The starting design is a 64-residue minibinder that lays two helices against a TetR transcriptional regulator CgmR-like C-terminal domain-containing protein from Hyphomicrobiales. All structures and changes in binding described here are computed, not measured.

Target sequence: MVDHRKQPSKKHRPDALSDNAFTPHEIASDTSWADLPEMEQPPVSADAYVQAYLADPETYWWSTNDYSSREADVVLKRVLAIIAQARLPDHKQALGQLGVGPLENMMSDALLDLLGPWMPFTAAMCYALGSVRMEFEPPALQRRLATMILHSQGKDR

Starting binder sequence: NIILAILEKLMIIVESIMDEAIEIQKSPGKSPEEKKILREAYFELRRILKILRRLYQKEKEKNQ

Folding the sequences together gives this model.
């Protein structure tokens, strides 16, 4: 059993992302998750969790940074489900929080590979990804993300 | 490389404190003010962690 206190591997978390992609169809179809976060008012479904997060991101920020679900796939599934239902401008705070938290933490070529099925990105996805602070990432990764966002926003003609 | 070793230790420590903040947040009985402070502390530590990761990467490229 892995020591929850810590492994250096948390800083190489891109290696922890599996090859299992969560497509928009899969996220929209899955209404019952085995890995729902343990909340003060436990959600009965994926939709209930997502709505709780969107309604009060300051209370539920930990659920997308949850140490007990150290597998990046669990965190990514939660993030994608929230983004899939988020709307602008109503959910700017939630989307920004997803950007500076889990998306920034998982930011890697592996993450962007997994986001391929989500292209072209919705406005909500672009907002969340746009909130990631990329200045500490390799220039090639910065350019790759910027291109994916630009393609989603400006090439829809 | 001693600089890489020091930076790695610092990142481990910061990550451990961030994980602990999550566990404390998940505990029942937190007031709204306590939840806000924990959230703020977590995201400040995340910013520190990002800076440490940048310094680590720069040192790694310099000494490859």

On the binder's first helix, I22 and Q25 rest against target W61 and W62, while K26 forms a salt bridge with target D66. From the second helix, R39, Y42 and F43 also gather around target W61. Further along, binder R46 and R53 hydrogen-bond to target N105, binder K50 pairs with target E137, and binder I51 meets target F136.

The variant E15R+E23F shows a predicted loss of affinity against the starting design, which is the current lead. Before substitution, binder E15 has no stable partner and E23 lies near the like-charged target D66; afterwards, the binder cannot be placed reliably. The effects of the two substitutions cannot be separated.

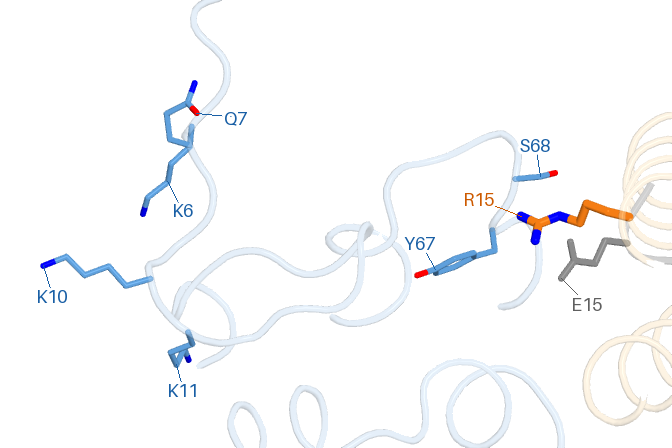
Binder E15R near target K6, Q7, K10, K11 and Y67, with the old side chain in gray, the new one in orange and target residues in blue. Dashes in these pictures mark polar contacts in a single prediction; some don't hold up in repeat predictions, and the text doesn't count them.

Introduce D19H, and the result is essentially no shift in predicted binding. Neither side chain holds a contact from this first-helix position, and the substitution is not kept.

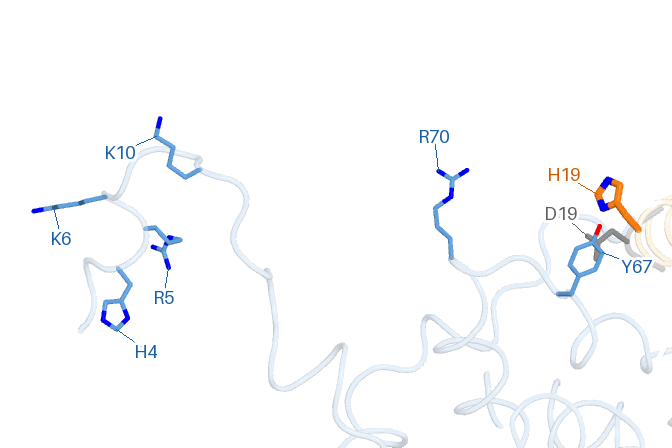
Binder D19H with target H4, R5, K6, K10, Y67 and R70.

The binder with R47E is expected to bind far less avidly than the current lead. Binder R47, on the second helix, sits near target R133, so charge reversal might seem helpful, yet the design has no well-defined binding mode. Repulsion from nearby target E104 is one possible reason.

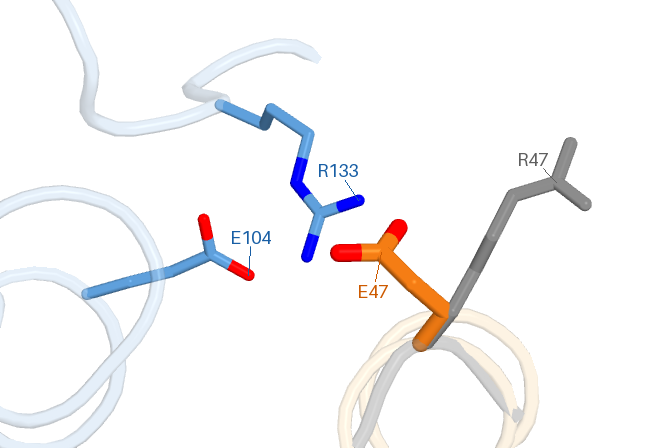
Binder R47E laid onto the earlier design's pose, with target E104 and R133.

The variant R47K gives roughly equal predicted affinity and is not retained. The lysine only grazes target R133, and the binder shifts: its R46 loses target N105, while its K50 gives up the salt bridge to target E137 and approaches target R133. The contacts do not explain why this costs so little.

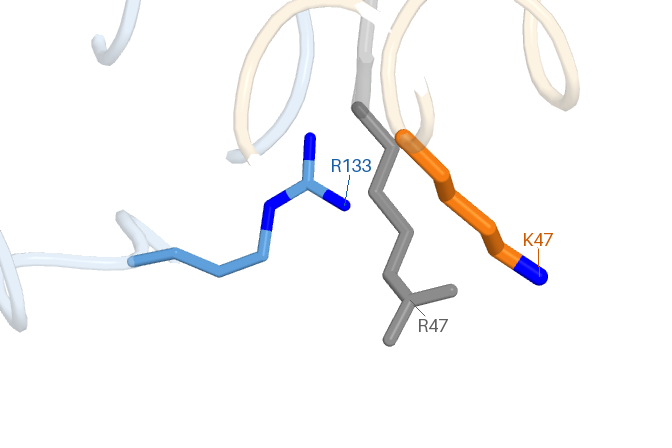
Binder R47K beside target R133.

Introducing E8L brings a decline in predicted binding. Binder E8, early in the first helix, has no persistent target contact, but with leucine there the complex becomes uncertain. No lost contact accounts for this, although the acid may offer long-range attraction to the target's basic N-terminal segment.

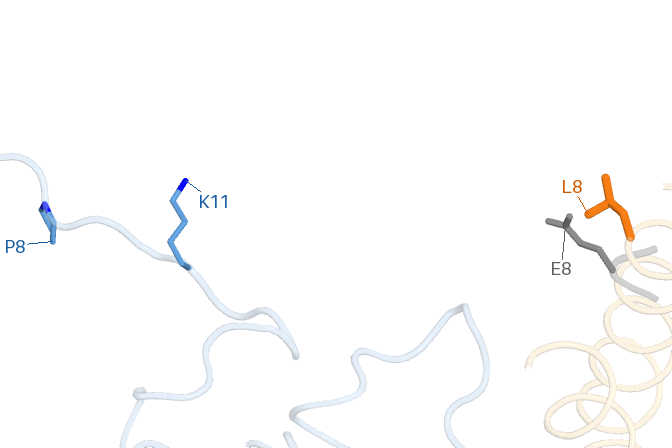
Binder E8L with target P8 and K11.

With E8W+E15W, the binder is predicted to hold the target far less avidly than the current lead does. Two glutamates without fixed partners become bulky aromatics, and no dependable placement emerges. Lost negative charge would fit the earlier results at both positions, but added bulk could also contribute.

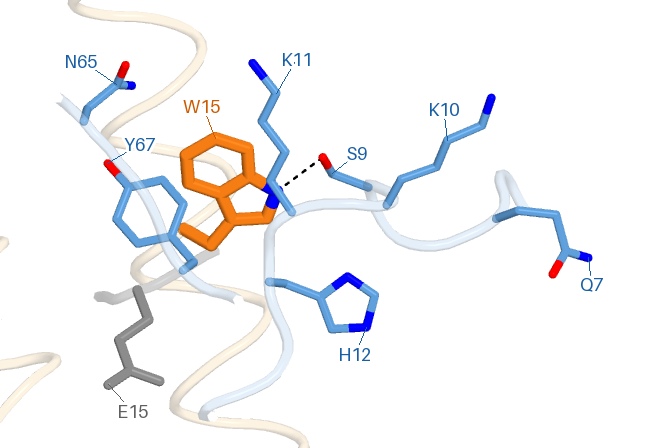
Binder E15W with target Q7, S9, K10, K11, H12, N65 and Y67.

The variant I12K+D19N is about level in predicted affinity. Binder position 12 remains without a regular partner, N19 brushes target S68, and binder K26 gains packing against target E38. These peripheral changes appear to matter little, and the starting design remains the current lead.

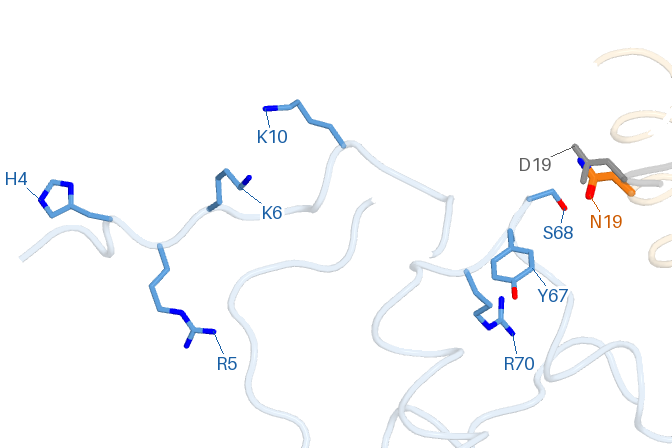
Binder D19N with target residues including K6, K10, Y67, S68 and R70.

Introduce L38A, and predicted binding improves, making this design the current lead. Leucine and alanine alike make only glancing contact with target W61 from the second helix. Elsewhere, binder Q25 gains a hydrogen bond to target W61, and binder R46 gains one to the backbone of target G101. Target D66 loses its packing with binder I22 and its salt bridge with binder K26, but also its unfavorable proximity to binder E23. The smaller side chain may let the helices settle differently around the tryptophan.

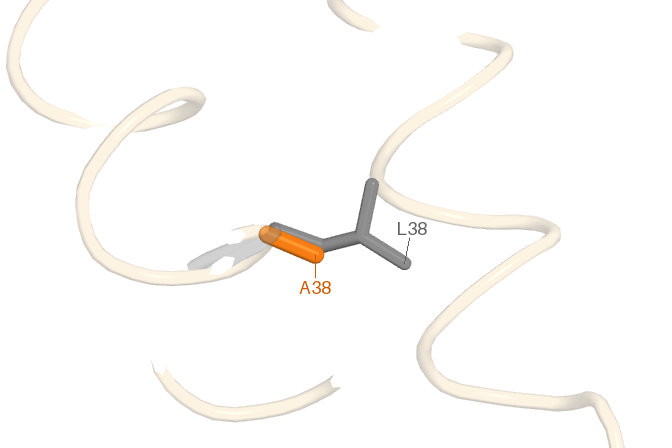
Binder L38A, with no target residue close enough to be drawn.

The binder with R54Y added is expected to bind more avidly than the current lead. Late in the second helix, arginine scarcely reaches target F136, whereas tyrosine packs against it. An aromatic ring plausibly covers this hydrophobic loop residue better than a flexible, charged side chain. The current lead becomes L38A+R54Y.

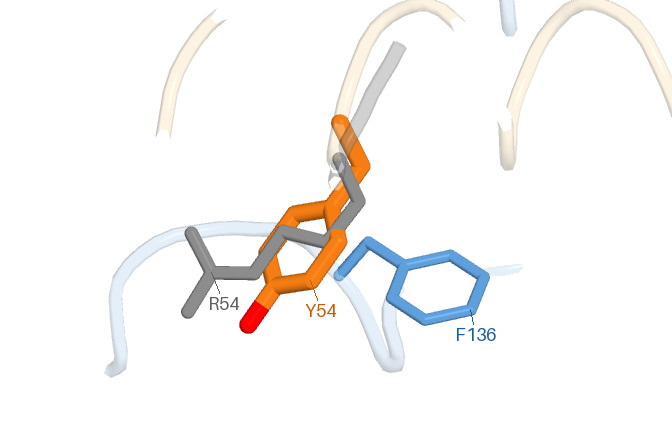
Binder R54Y beside target F136.

On this background, E15Q gives a predicted loss of affinity. In the current lead, binder E15 lies against target P8 and S9 and hydrogen-bonds to both the backbone and side chain of that serine. Glutamine merely skims target Y67. Binder I12 also loses target K6, and new packing of binder R53 against target Y67 apparently does not compensate. The charged carboxylate may be the better acceptor for holding this loop.

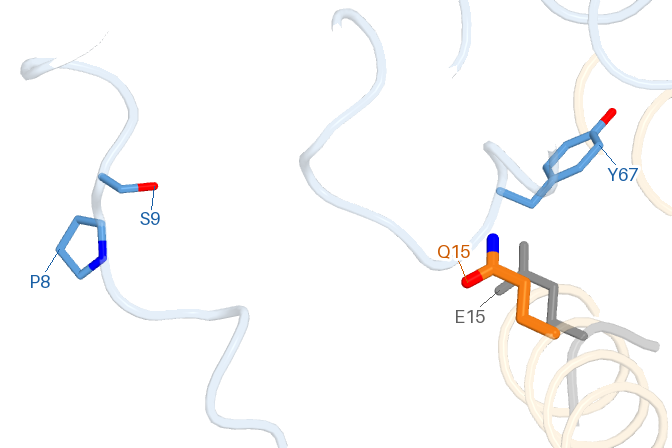
Binder E15Q with target P8, S9 and Y67.

Introducing D19E leaves predicted binding about where it was. Binder D19 now hydrogen-bonds to target Y67, and the longer glutamate instead rests on target S68. Binder R53 meanwhile gains a hydrogen bond to target S9 and packing with target Y67. The exchanges seem to balance, and the current lead stands.

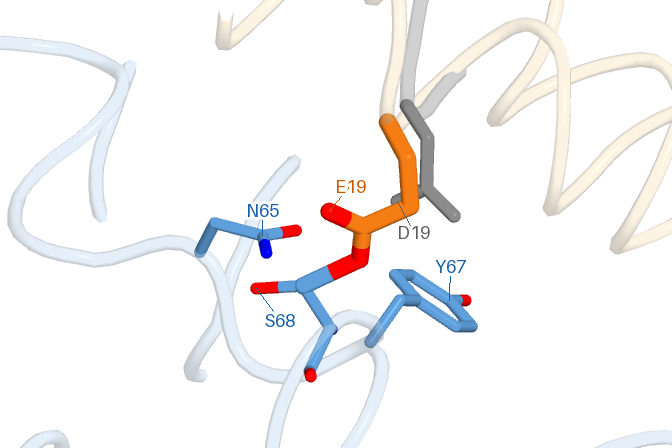
Binder D19E with target N65, Y67 and S68.

The binder with E15D is predicted to bind less avidly than the current lead. Aspartate keeps the charge but trades the contacts with target P8 and S9 for a faint touch on target Y67, and binder I12 again loses target K6. Together with E15Q, this suggests that the position needs both the charge and the reach of glutamate.

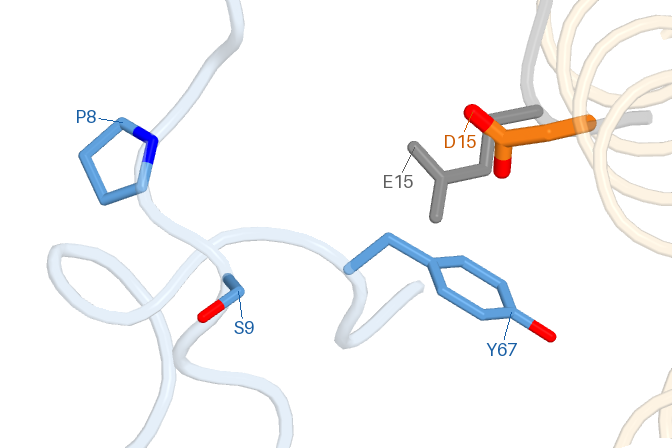
Binder E15D with target P8, S9 and Y67.

The variant I12V shows approximate parity in predicted affinity and is not carried forward. Binder I12 lies along target K6, Q7 and P8 in the current lead; the shorter valine loses these contacts, while binder R53 picks up target Y67. The isoleucine's packing therefore seems dispensable or readily offset.

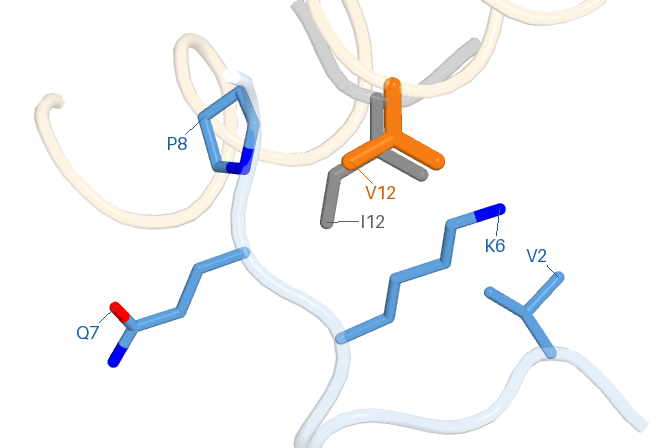
Binder I12V with target V2, K6, Q7 and P8.

Introduce A21I+Y54I, and the result is a steep decline in predicted binding. Locally little changes: binder position 21 stays at the fringe of target W61, and I54 still meets target F136. The binder moves, however, and its M11, I12 and M18 lose target P8, K6 and Y67, respectively, while its K26 gains contacts with target E38 and D66. Added bulk at position 21, loss of the ring at 54, or both could be responsible.

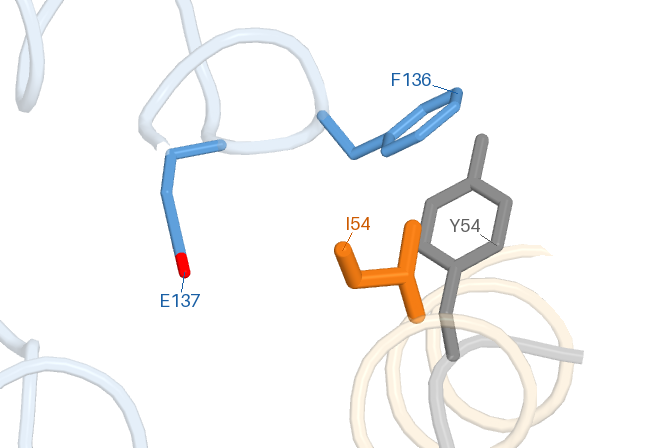
Binder Y54I with target F136 and E137.

The binder with F43R is expected to bind far less avidly than the current lead. Binder F43 nestles among target W61, Q97 and V100, and with arginine there the binder finds no reliable position. The likely cost is that of burying a charge in a largely nonpolar site suited to a ring.

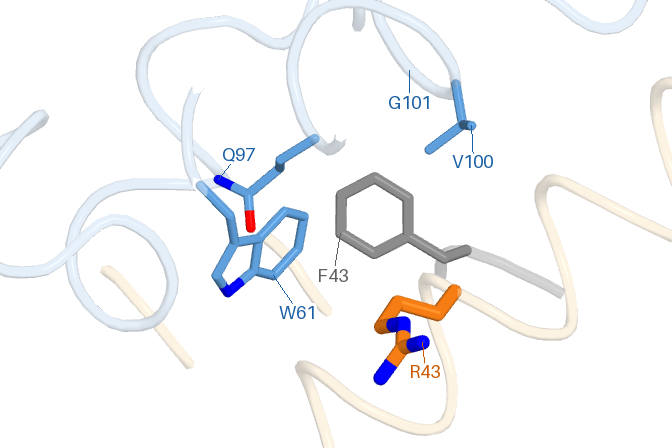
Binder F43R with target W61, Q97, V100 and G101.

The variant R46S+R47Y yields a predicted affinity gain, and both substitutions are kept. Binder R46 gives up a salt bridge with target D66 and its packing and backbone hydrogen bond with target G101, leaving a serine in light contact with target V100 and R133. At binder position 47, tyrosine replaces a like-charge encounter with packing against target R133 and adds a hydrogen bond to target E135. Aromatic rings generally pair well with arginine, but neither substitution is tested alone, so the gain belongs to the pair.

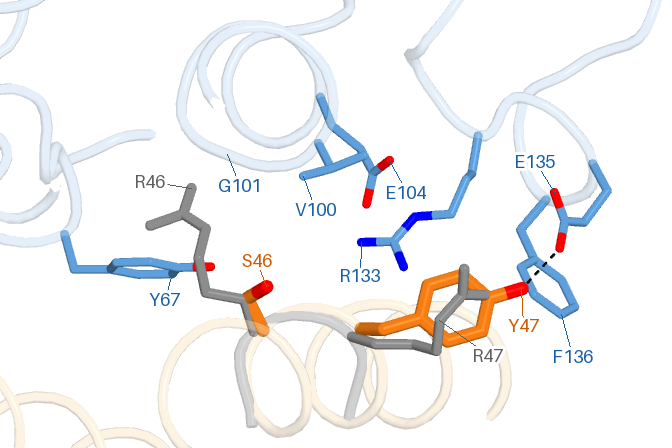
Binder R46S+R47Y with target residues including V100, G101, R133 and E135.

The best design overall is L38A+R46S+R47Y+R54Y, which has a confidently modelled interface and is predicted to bind far better than the start.

Final binder sequence: NIILAILEKLMIIVESIMDEAIEIQKSPGKSPEEKKIAREAYFELSYILKILRYLYQKEKEKNQ

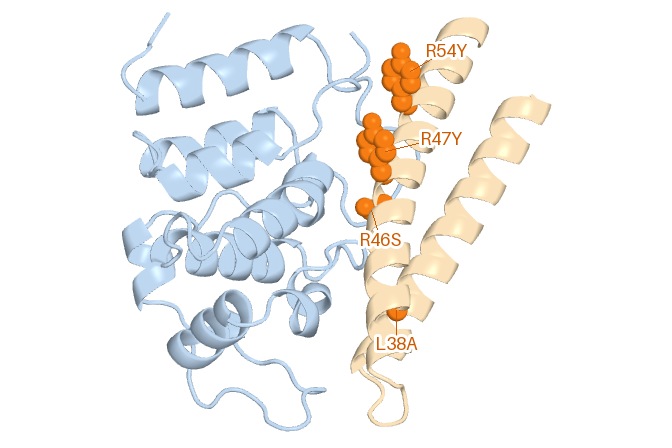
The whole final complex, with the target in pale blue, the binder in pale orange and the side chains that differ from the start as orange spheres.

The predictions favor a binder that covers two aromatic patches on this target. Target W61 is surrounded by binder I22, R39, Y42 and F43, with Q25 supplying a hydrogen bond and a small residue preferred at position 38. Target F136 is covered by binder K50, I51 and an aromatic side chain at 54, with the lysine also bridging to target E104 and E137. Beside target R133 and E135, the favored combination is tyrosine at binder position 47 with serine at 46. Glutamate is best retained at binder positions 8 and 15, whereas 12 and 19 tolerate the replacements tried. The predictions argue against arginine at binder position 43, glutamate at 47, shortening or neutralizing the acid at 15, and the pairing of isoleucines at 21 and 54.